User: The target is SsrA-binding protein from Acholeplasma laidlawii.

Target sequence: MKIITQNKKAHFEYFIEQKFVAGIKLQGSEVKSIRAGKCSINEAYITFRNGEVFILNMHIAKFDASSIFNHEETRTRKLLLNRSEIDKLMGAQTRDGMTIIPLTVELHEGLIKVVIALAKGKKLFDKRETIKERDIKREQQQSLKGKMR

Starting minibinder: EEEEEKELYKAWSEHQAASQAVREKAARDPGMSEAQVEKELAKVLARYKPVFEKHGVYLTKTDEEFAEILAQQ

Modelled complex:
Amino acid sequence: MKIITQNKKAHFEYFIEQKFVAGIKLQGSEVKSIRAGKCSINEAYITFRNGEVFILNMHIAKFDASSIFNHEETRTRKLLLNRSEIDKLMGAQTRDGMTIIPLTVELHEGLIKVVIALAKGKKLFDKRETIKERDIKREQQQSLKGKMR
Amino acid sequence: EEEEEKELYKAWSEHQAASQAVREKAARDPGMSEAQVEKELAKVLARYKPVFEKHGVYLTKTDEEFAEILAQQ
Repeated sequence: MKIITQNKKAHFEYFIEQKFVAGIKLQGSEVKSIRAGKCSINEAYITFRNGEVFILNMHIAKFDASSIFNHEETRTRKLLLNRSEIDKLMGAQTRDGMTIIPLTVELHEGLIKVVIALAKGKKLFDKRETIKERDIKREQQQSLKGKMR
Repeated sequence: EEEEEKELYKAWSEHQAASQAVREKAARDPGMSEAQVEKELAKVLARYKPVFEKHGVYLTKTDEEFAEILAQQ
């Protein structure tokens, strides 16, 4: 197991309640960039669409050696989790008011995996969570209008 | 597409369960080395590799495998 990148501010801002290990759908050029350490989740966040889990704003640098097969750096990417895990995450967010944050990108068991977590903010900065939720909702609405149908 | 998505989620779930079973066996068996665990996990992954690759869940490459891919480009 090798950690490729971490969300550096997660433990400063949140109490981590529970961790989940997710798979991630990638393109071949993205795998190459991740192995080189050229990715970031510091600005990434997790959203749900139709019972599926996605990571947004995960930055994976382009691989310039073959530009014709490169990827968009911050495209929306689907995470793979068991149905019971998805239901638990959705329930905790909806009923318990918990936040879901990405923690690490890892090379583990022959796969690139993303560790995400149920978390609670350490301070009462409700305005900050409200702004984040609004930004996520706005981006989801734009994606639905432009792409998802 | 929804049928293909169900195939992927099933393969992911089965892969995760089988991988966990290998790790649990290793925890109970002090005779299993880290190298033996990695070999067993590689066998588990190989069972699901065609489904993962079909759906764009790309496998981690060893440094040697990655160097070969780069050399072909």

All structures and binding effects here come from computation rather than measurement.

Say whether p.Ser13Lys/p.Phe66Tyr is predicted to hurt or help binding.

Reply: It is predicted to hurt. The substitutions add a positive charge to the binder's first helix and a hydroxyl to its third. Neither design can be placed reliably on the target, so contacts offer no explanation. The starting design remains the baseline.

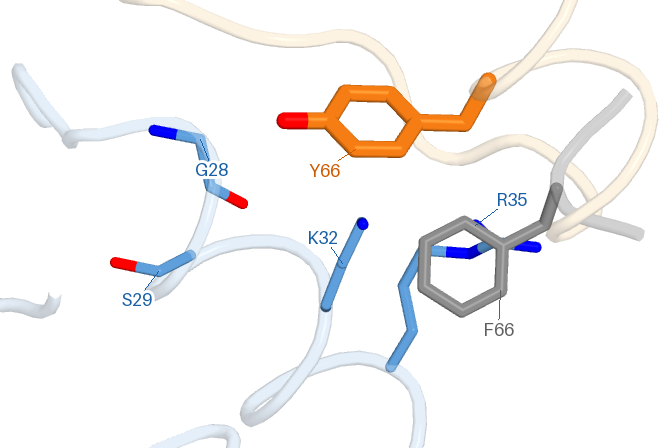
Close-up of p.Phe66Tyr near target Lys32 and Arg35, with the old side chain gray, the new one orange and target residues blue. These views use one predicted model apiece and draw its polar contacts as dashes; the text counts only contacts that most of the models share.

User: How should p.Leu70Phe rank against the baseline?

Reply: Below it in predicted binding. This puts an aromatic ring in the binder's third helix, but the binding arrangement stays uncertain, leaving the cause unclear.

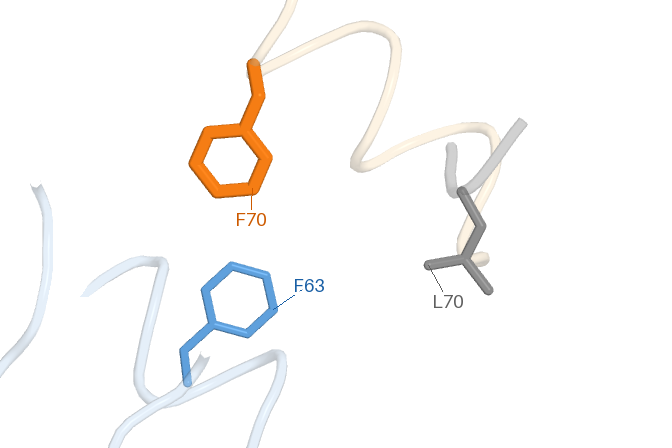
p.Leu70Phe near target Phe63, with the old binder laid onto the new pose.

User: Does p.Leu45Ala make the binder stick better?

Reply: No, predicted binding worsens. Alanine removes hydrophobic bulk from the second helix, though without a dependable pose I cannot point to a lost contact.

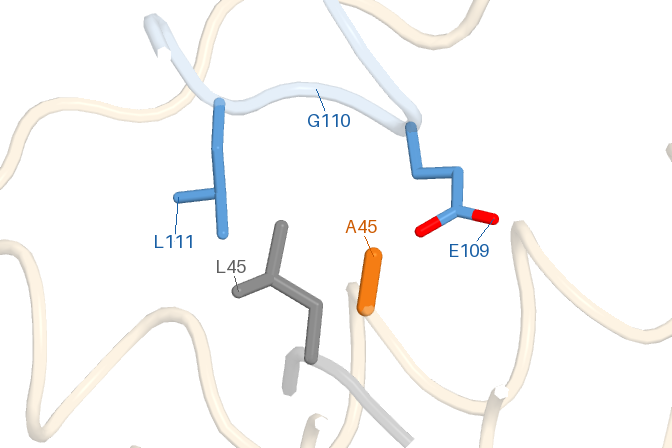
p.Leu45Ala with target Glu109, Gly110 and Leu111.

User: Tell me plainly whether p.Tyr58Ala/p.Lys61Tyr helps or harms.

Reply: It helps greatly in the predictions and becomes the baseline. Both positions lie in the loop between the binder's second and third helices. A definite pose emerges, with Ala58 against target Val31 and Tyr61 against the target's Glu109–Gly110 loop. A methyl plausibly suits the hydrophobic valine, while a flat ring can lie over the backbone that glycine leaves exposed. This mutant alone cannot divide the credit.

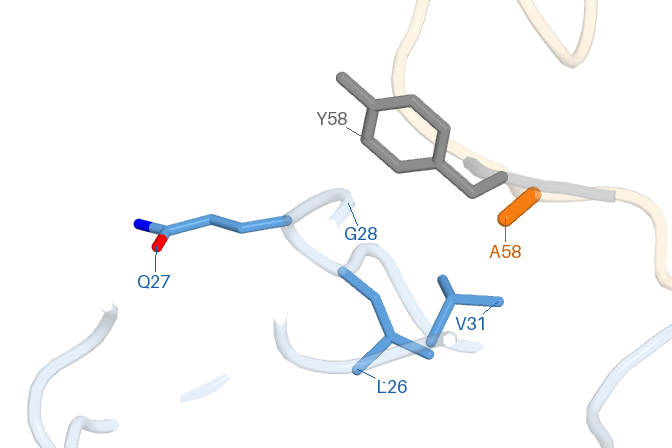
p.Tyr58Ala with target Leu26, Gln27, Gly28 and Val31.

User: Assume p.Arg23His/p.Ala58Leu is introduced. Is binding predicted to drop?

Reply: Yes, steeply, and the pose becomes uncertain. In the baseline, first-helix Arg23 forms a salt bridge with target Glu109, despite the like charge of target Lys113 nearby. Histidine, shorter and mostly neutral, is a poor replacement, and leucine may crowd alanine's place beside target Val31. Either could be responsible.

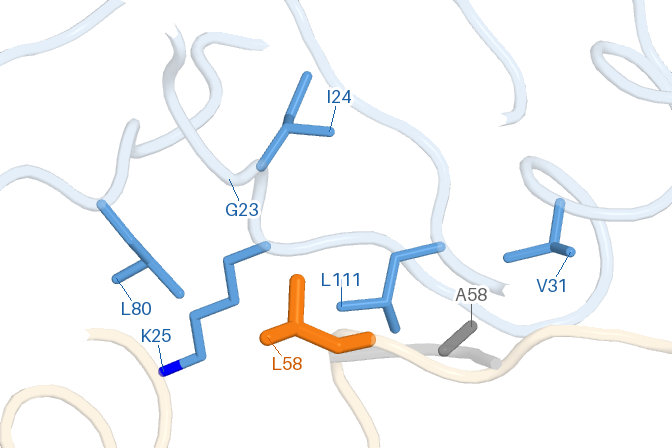
p.Ala58Leu with target Ile24, Val31 and Leu111.

User: With p.Val57Met/p.Tyr61His, is binding tightened or loosened?

Reply: Much loosened, the predictions suggest. In the binder's loop, Val57 only grazes target Ile24, Lys25, Leu80 and Leu111, while the longer methionine rests against Lys25 and Leu80. His61 keeps target Gly110 but loses Glu109. Binder Trp12 trades target Leu111 for Lys113, and binder Gly56 loses its backbone hydrogen bond with target Leu26. New contacts from binder Gln16 and Thr60 apparently do not compensate.

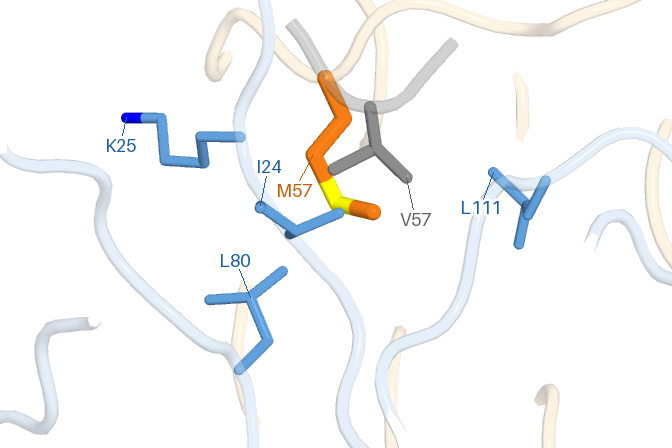
p.Val57Met with target Ile24, Lys25, Leu80 and Leu111.

User: Does p.His55Asn hurt or help?

Reply: It helps predicted binding and joins the baseline. At the end of the binder's second helix, both side chains merely brush target Lys25, so contacts do not explain the gain. Asparagine often suits helix ends and might steady the following loop.

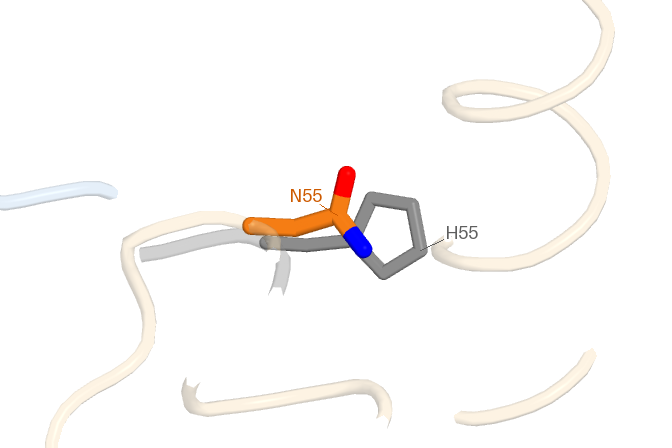
p.His55Asn, with no target residue close enough to draw.

User: Where does p.Leu8Gly/p.Tyr61Pro rank?

Reply: Below the baseline in predicted binding. First-helix Leu8 lies against target Lys25 and Leu80, whereas glycine scarcely reaches Leu80. Pro61 gives up tyrosine's contacts with target Glu109 and Gly110, instead touching target Arg35 and hydrogen bonding to it through its backbone. Binder Glu5 also loses its salt bridge with target Lys25. Other contacts form, but stripping bulk from both sites probably costs more.

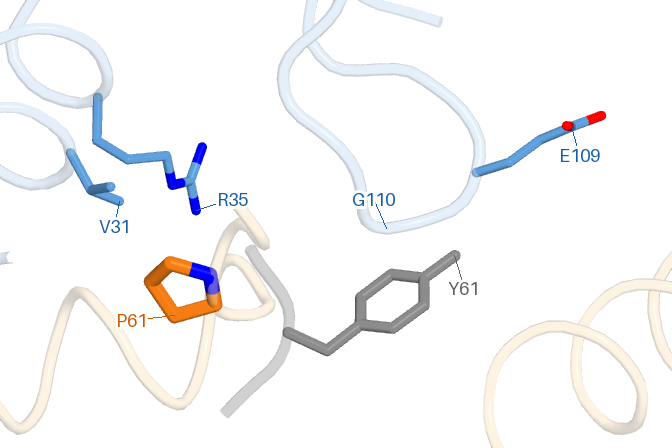
p.Tyr61Pro with target Val31, Arg35, Glu109 and Gly110.

User: Would p.Glu65Asp improve binding?

Reply: No, it is predicted to make binding far worse, with no trustworthy pose left. Glu65, in the binder's third helix, has no lasting target contact, so the interface gives no direct explanation. Aspartate keeps the charge but is shorter and less favorable in helices, which might unsettle the binder.

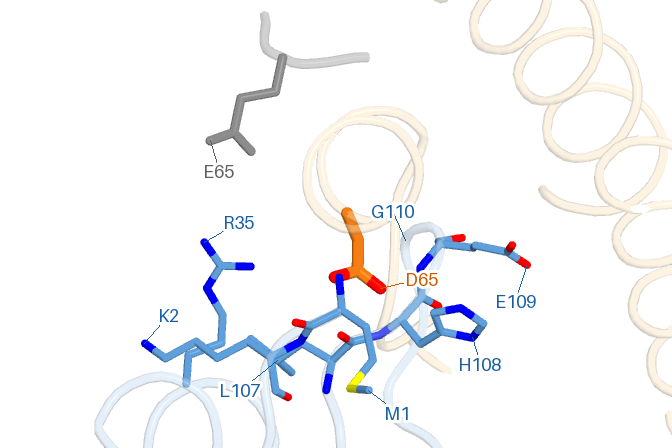
p.Glu65Asp laid onto the earlier pose, near target Arg35 and Glu109.

User: Plainly, does p.Tyr61Ala help or harm?

Reply: It severely harms predicted binding. A methyl cannot cover target Glu109 and Gly110 as the ring does, and the binder no longer settles into a clear position. As the only substitution here, it shows that the modelled interface depends on this loop tyrosine.

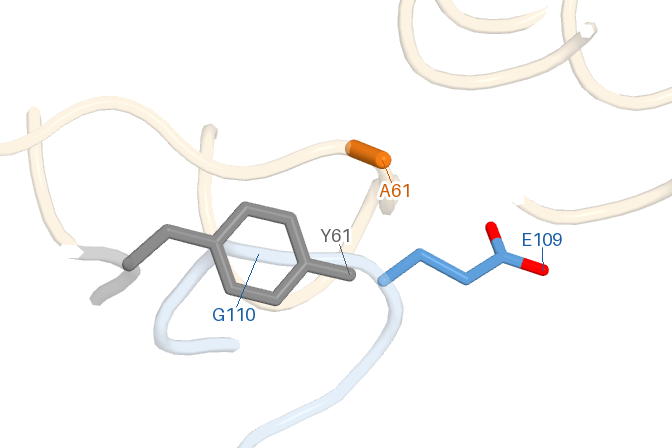
p.Tyr61Ala laid onto the earlier pose, with target Glu109 and Gly110.

User: Suppose p.Ala58Tyr restores the starting residue. Is binding predicted to drop?

Reply: Yes, sharply. Tyrosine reaches beyond target Val31 to Leu26, Gln27 and Gly28, and some contacts appear elsewhere. However, binder Thr60 loses its hydrogen bonds to target Arg35 and Gly110, along with its packing against Leu111. The ring seems to push the binder's loop out of place, so touching more residues need not mean fitting better.

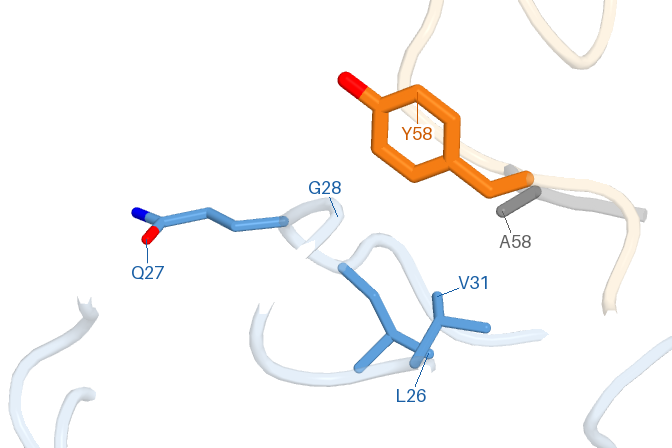
p.Ala58Tyr with target Leu26, Gln27, Gly28 and Val31.

User: Does p.Ala58Ser tighten or loosen binding?

Reply: It loosens predicted binding greatly, and the pose becomes unreliable. Serine is nearly as small as alanine, but its hydroxyl may be costly to bury against target Val31. This loop position appears to need a side chain that is both small and nonpolar.

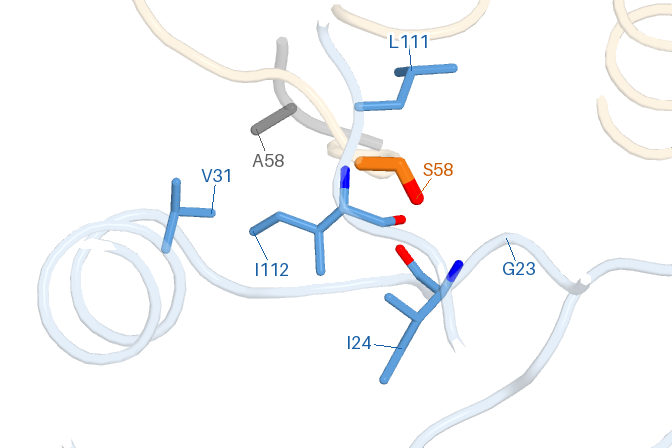
p.Ala58Ser laid onto the earlier pose, with target Ile24, Val31 and Ile112.

User: Say whether p.Leu41Tyr/p.Leu45Met hurts or helps.

Reply: It is predicted to hurt badly. In the binder's second helix, Tyr41 keeps leucine's packing against target Glu109 and adds a hydrogen bond, while Met45 meets target Gly110 and Leu111 just as leucine does. Binder Glu65 even gains a salt bridge with target Arg35. These contacts do not account for the loss, and neither substitution can be singled out.

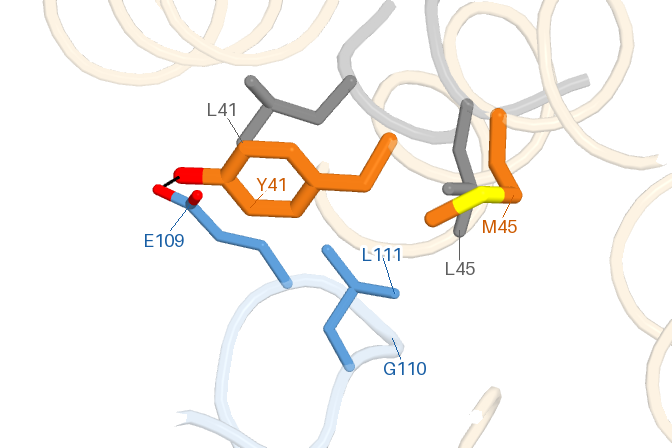
p.Leu41Tyr/p.Leu45Met with target Glu109, Gly110 and Leu111.

User: How does p.Glu1Ser/p.Lys6Arg rank against the baseline?

Reply: Above it in predicted binding, so both substitutions carry forward. Position 1 is the binder's free end and position 6 is in its first helix. Neither holds a steady target contact before or after, so any effect is presumably indirect, perhaps through charge or helix stability.

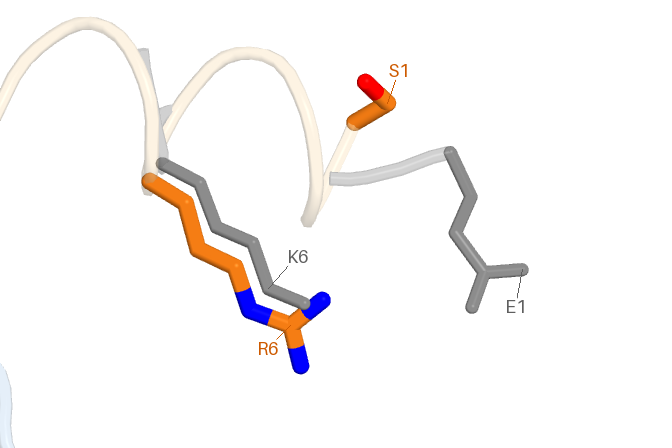
p.Glu1Ser/p.Lys6Arg, with no target residue near enough to show.

User: Does the binder stick better with p.Val57Glu?

Reply: No, predicted binding is far weaker, with no well-defined pose. This loop valine lightly touches target Ile24, Leu80 and Leu111 as well as Lys25. Although glutamate could in principle pair with the lysine, its charge probably sits poorly among the hydrophobic neighbors.

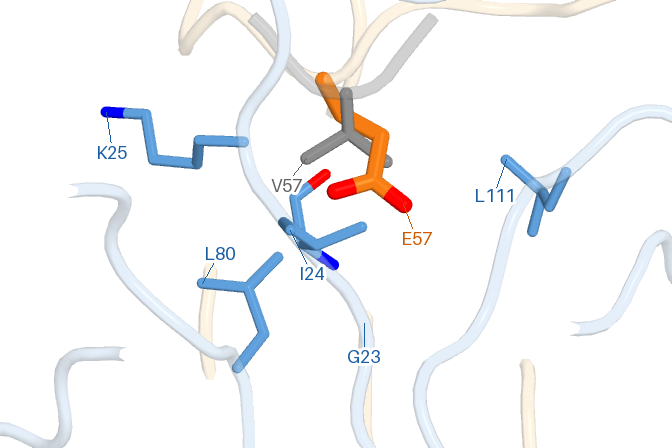
p.Val57Glu with target Ile24, Lys25, Leu80 and Leu111.

User: Is p.Leu59Val a help or a harm?

Reply: A help to predicted binding, and it enters the baseline. Leucine skims target Gly110 and Leu111, and valine only Gly110, so added contact is not the reason. The shorter, branched side chain may favor a useful shape of the binder's loop.

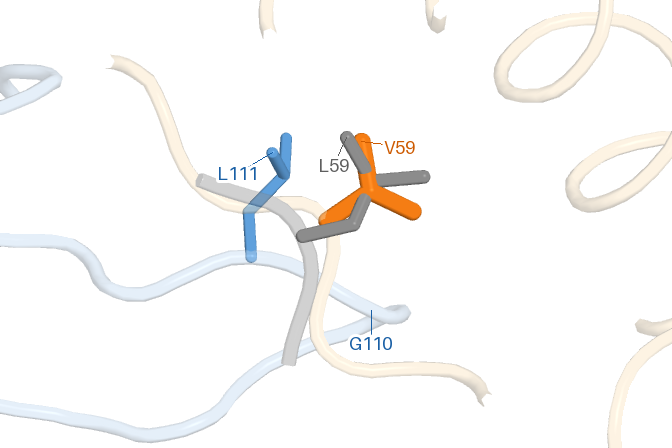
p.Leu59Val with target Gly110 and Leu111.

User: Assume p.Ala58Arg/p.Tyr61Met is made. Is binding predicted to fall?

Reply: Yes. Arg58 extends past target Val31 to Leu26, Gln27 and Gly28, hydrogen bonding to the Leu26 backbone. Met61, though, hardly reaches target Gly110, losing tyrosine's packing there and on Glu109, and its hydrogen bond to the Gly110 backbone. Binder Trp12 also leaves target Leu111. The losses seem to outweigh arginine's additions, although the two loop substitutions cannot be separated.

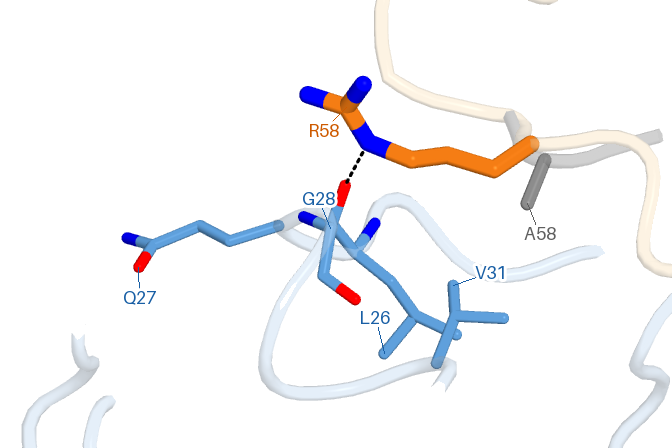
p.Ala58Arg with target Leu26, Gln27, Gly28 and Val31.

User: With p.Tyr9Arg, is binding tightened or loosened?

Reply: Seemingly neither, as predicted binding stays about level, and the baseline keeps tyrosine. In the first helix, Tyr9 rests on target Leu80, while arginine loses that contact and approaches the like charges of target Lys78 and Arg83. Both changes look unfavorable, so the position appears tolerant for reasons the contacts leave open.

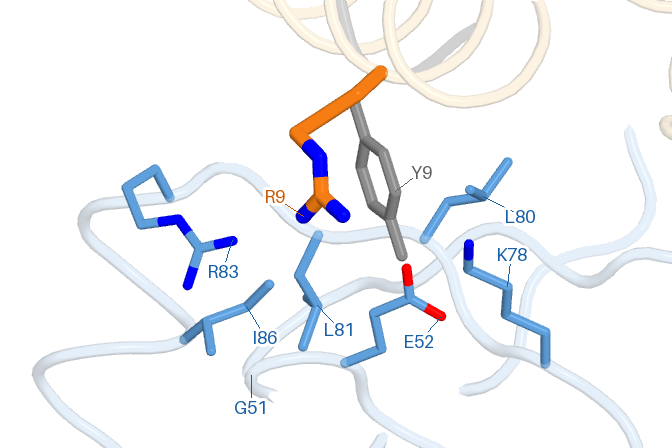
p.Tyr9Arg with target Glu52, Lys78, Leu80 and Arg83.

User: Which design is best overall?

Reply: The one carrying p.Glu1Ser/p.Lys6Arg/p.His55Asn/p.Tyr58Ala/p.Leu59Val/p.Lys61Tyr, which has a confidently modelled interface and far better predicted binding than the start.

Its sequence is: SEEEERELYKAWSEHQAASQAVREKAARDPGMSEAQVEKELAKVLARYKPVFEKNGVAVTYTDEEFAEILAQQ

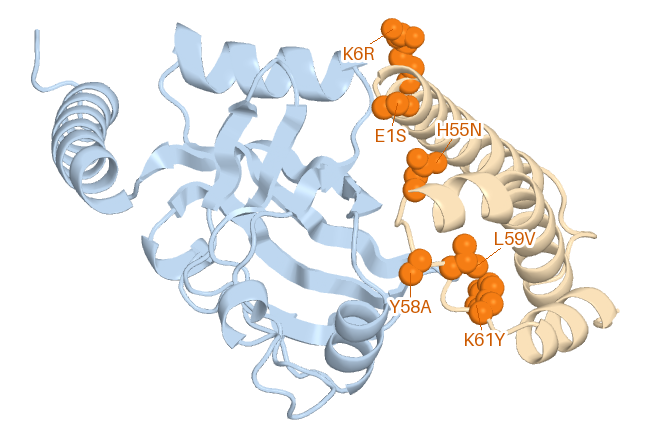
The whole final complex, with the target pale blue, the binder pale orange and side chains that differ from the start as orange spheres.

User: What does this target want from a binder?

Reply: The predictions favor a closely fitted binder loop, with small, nonpolar Ala58 against target Val31 and aromatic Tyr61 over target Glu109 and Gly110. Binder Gly56 hydrogen bonds to the backbone of target Leu26, and binder Thr60 to target Arg35 and Gly110.

The modelled helices add hydrophobic cover. Binder Leu8 and Trp12 meet target Leu80, binder Trp12, Leu45 and Phe52 meet target Leu111, and binder Leu41 lies against target Glu109. Acidic binder Glu5 pairs with target Lys25 and Lys78, and basic binder Arg23 with target Glu109. These helix positions are not individually tested in this pose, so their roles are less certain.

The predictions also favor binder Asn55, Val59 and the Ser1/Arg6 pair, despite little or no target contact. They argue against bulk or polarity at binder position 58, losing the tyrosine at 61, a negative charge at 57, shortening Glu65, and replacing Leu41 and Leu45 together with tyrosine and methionine.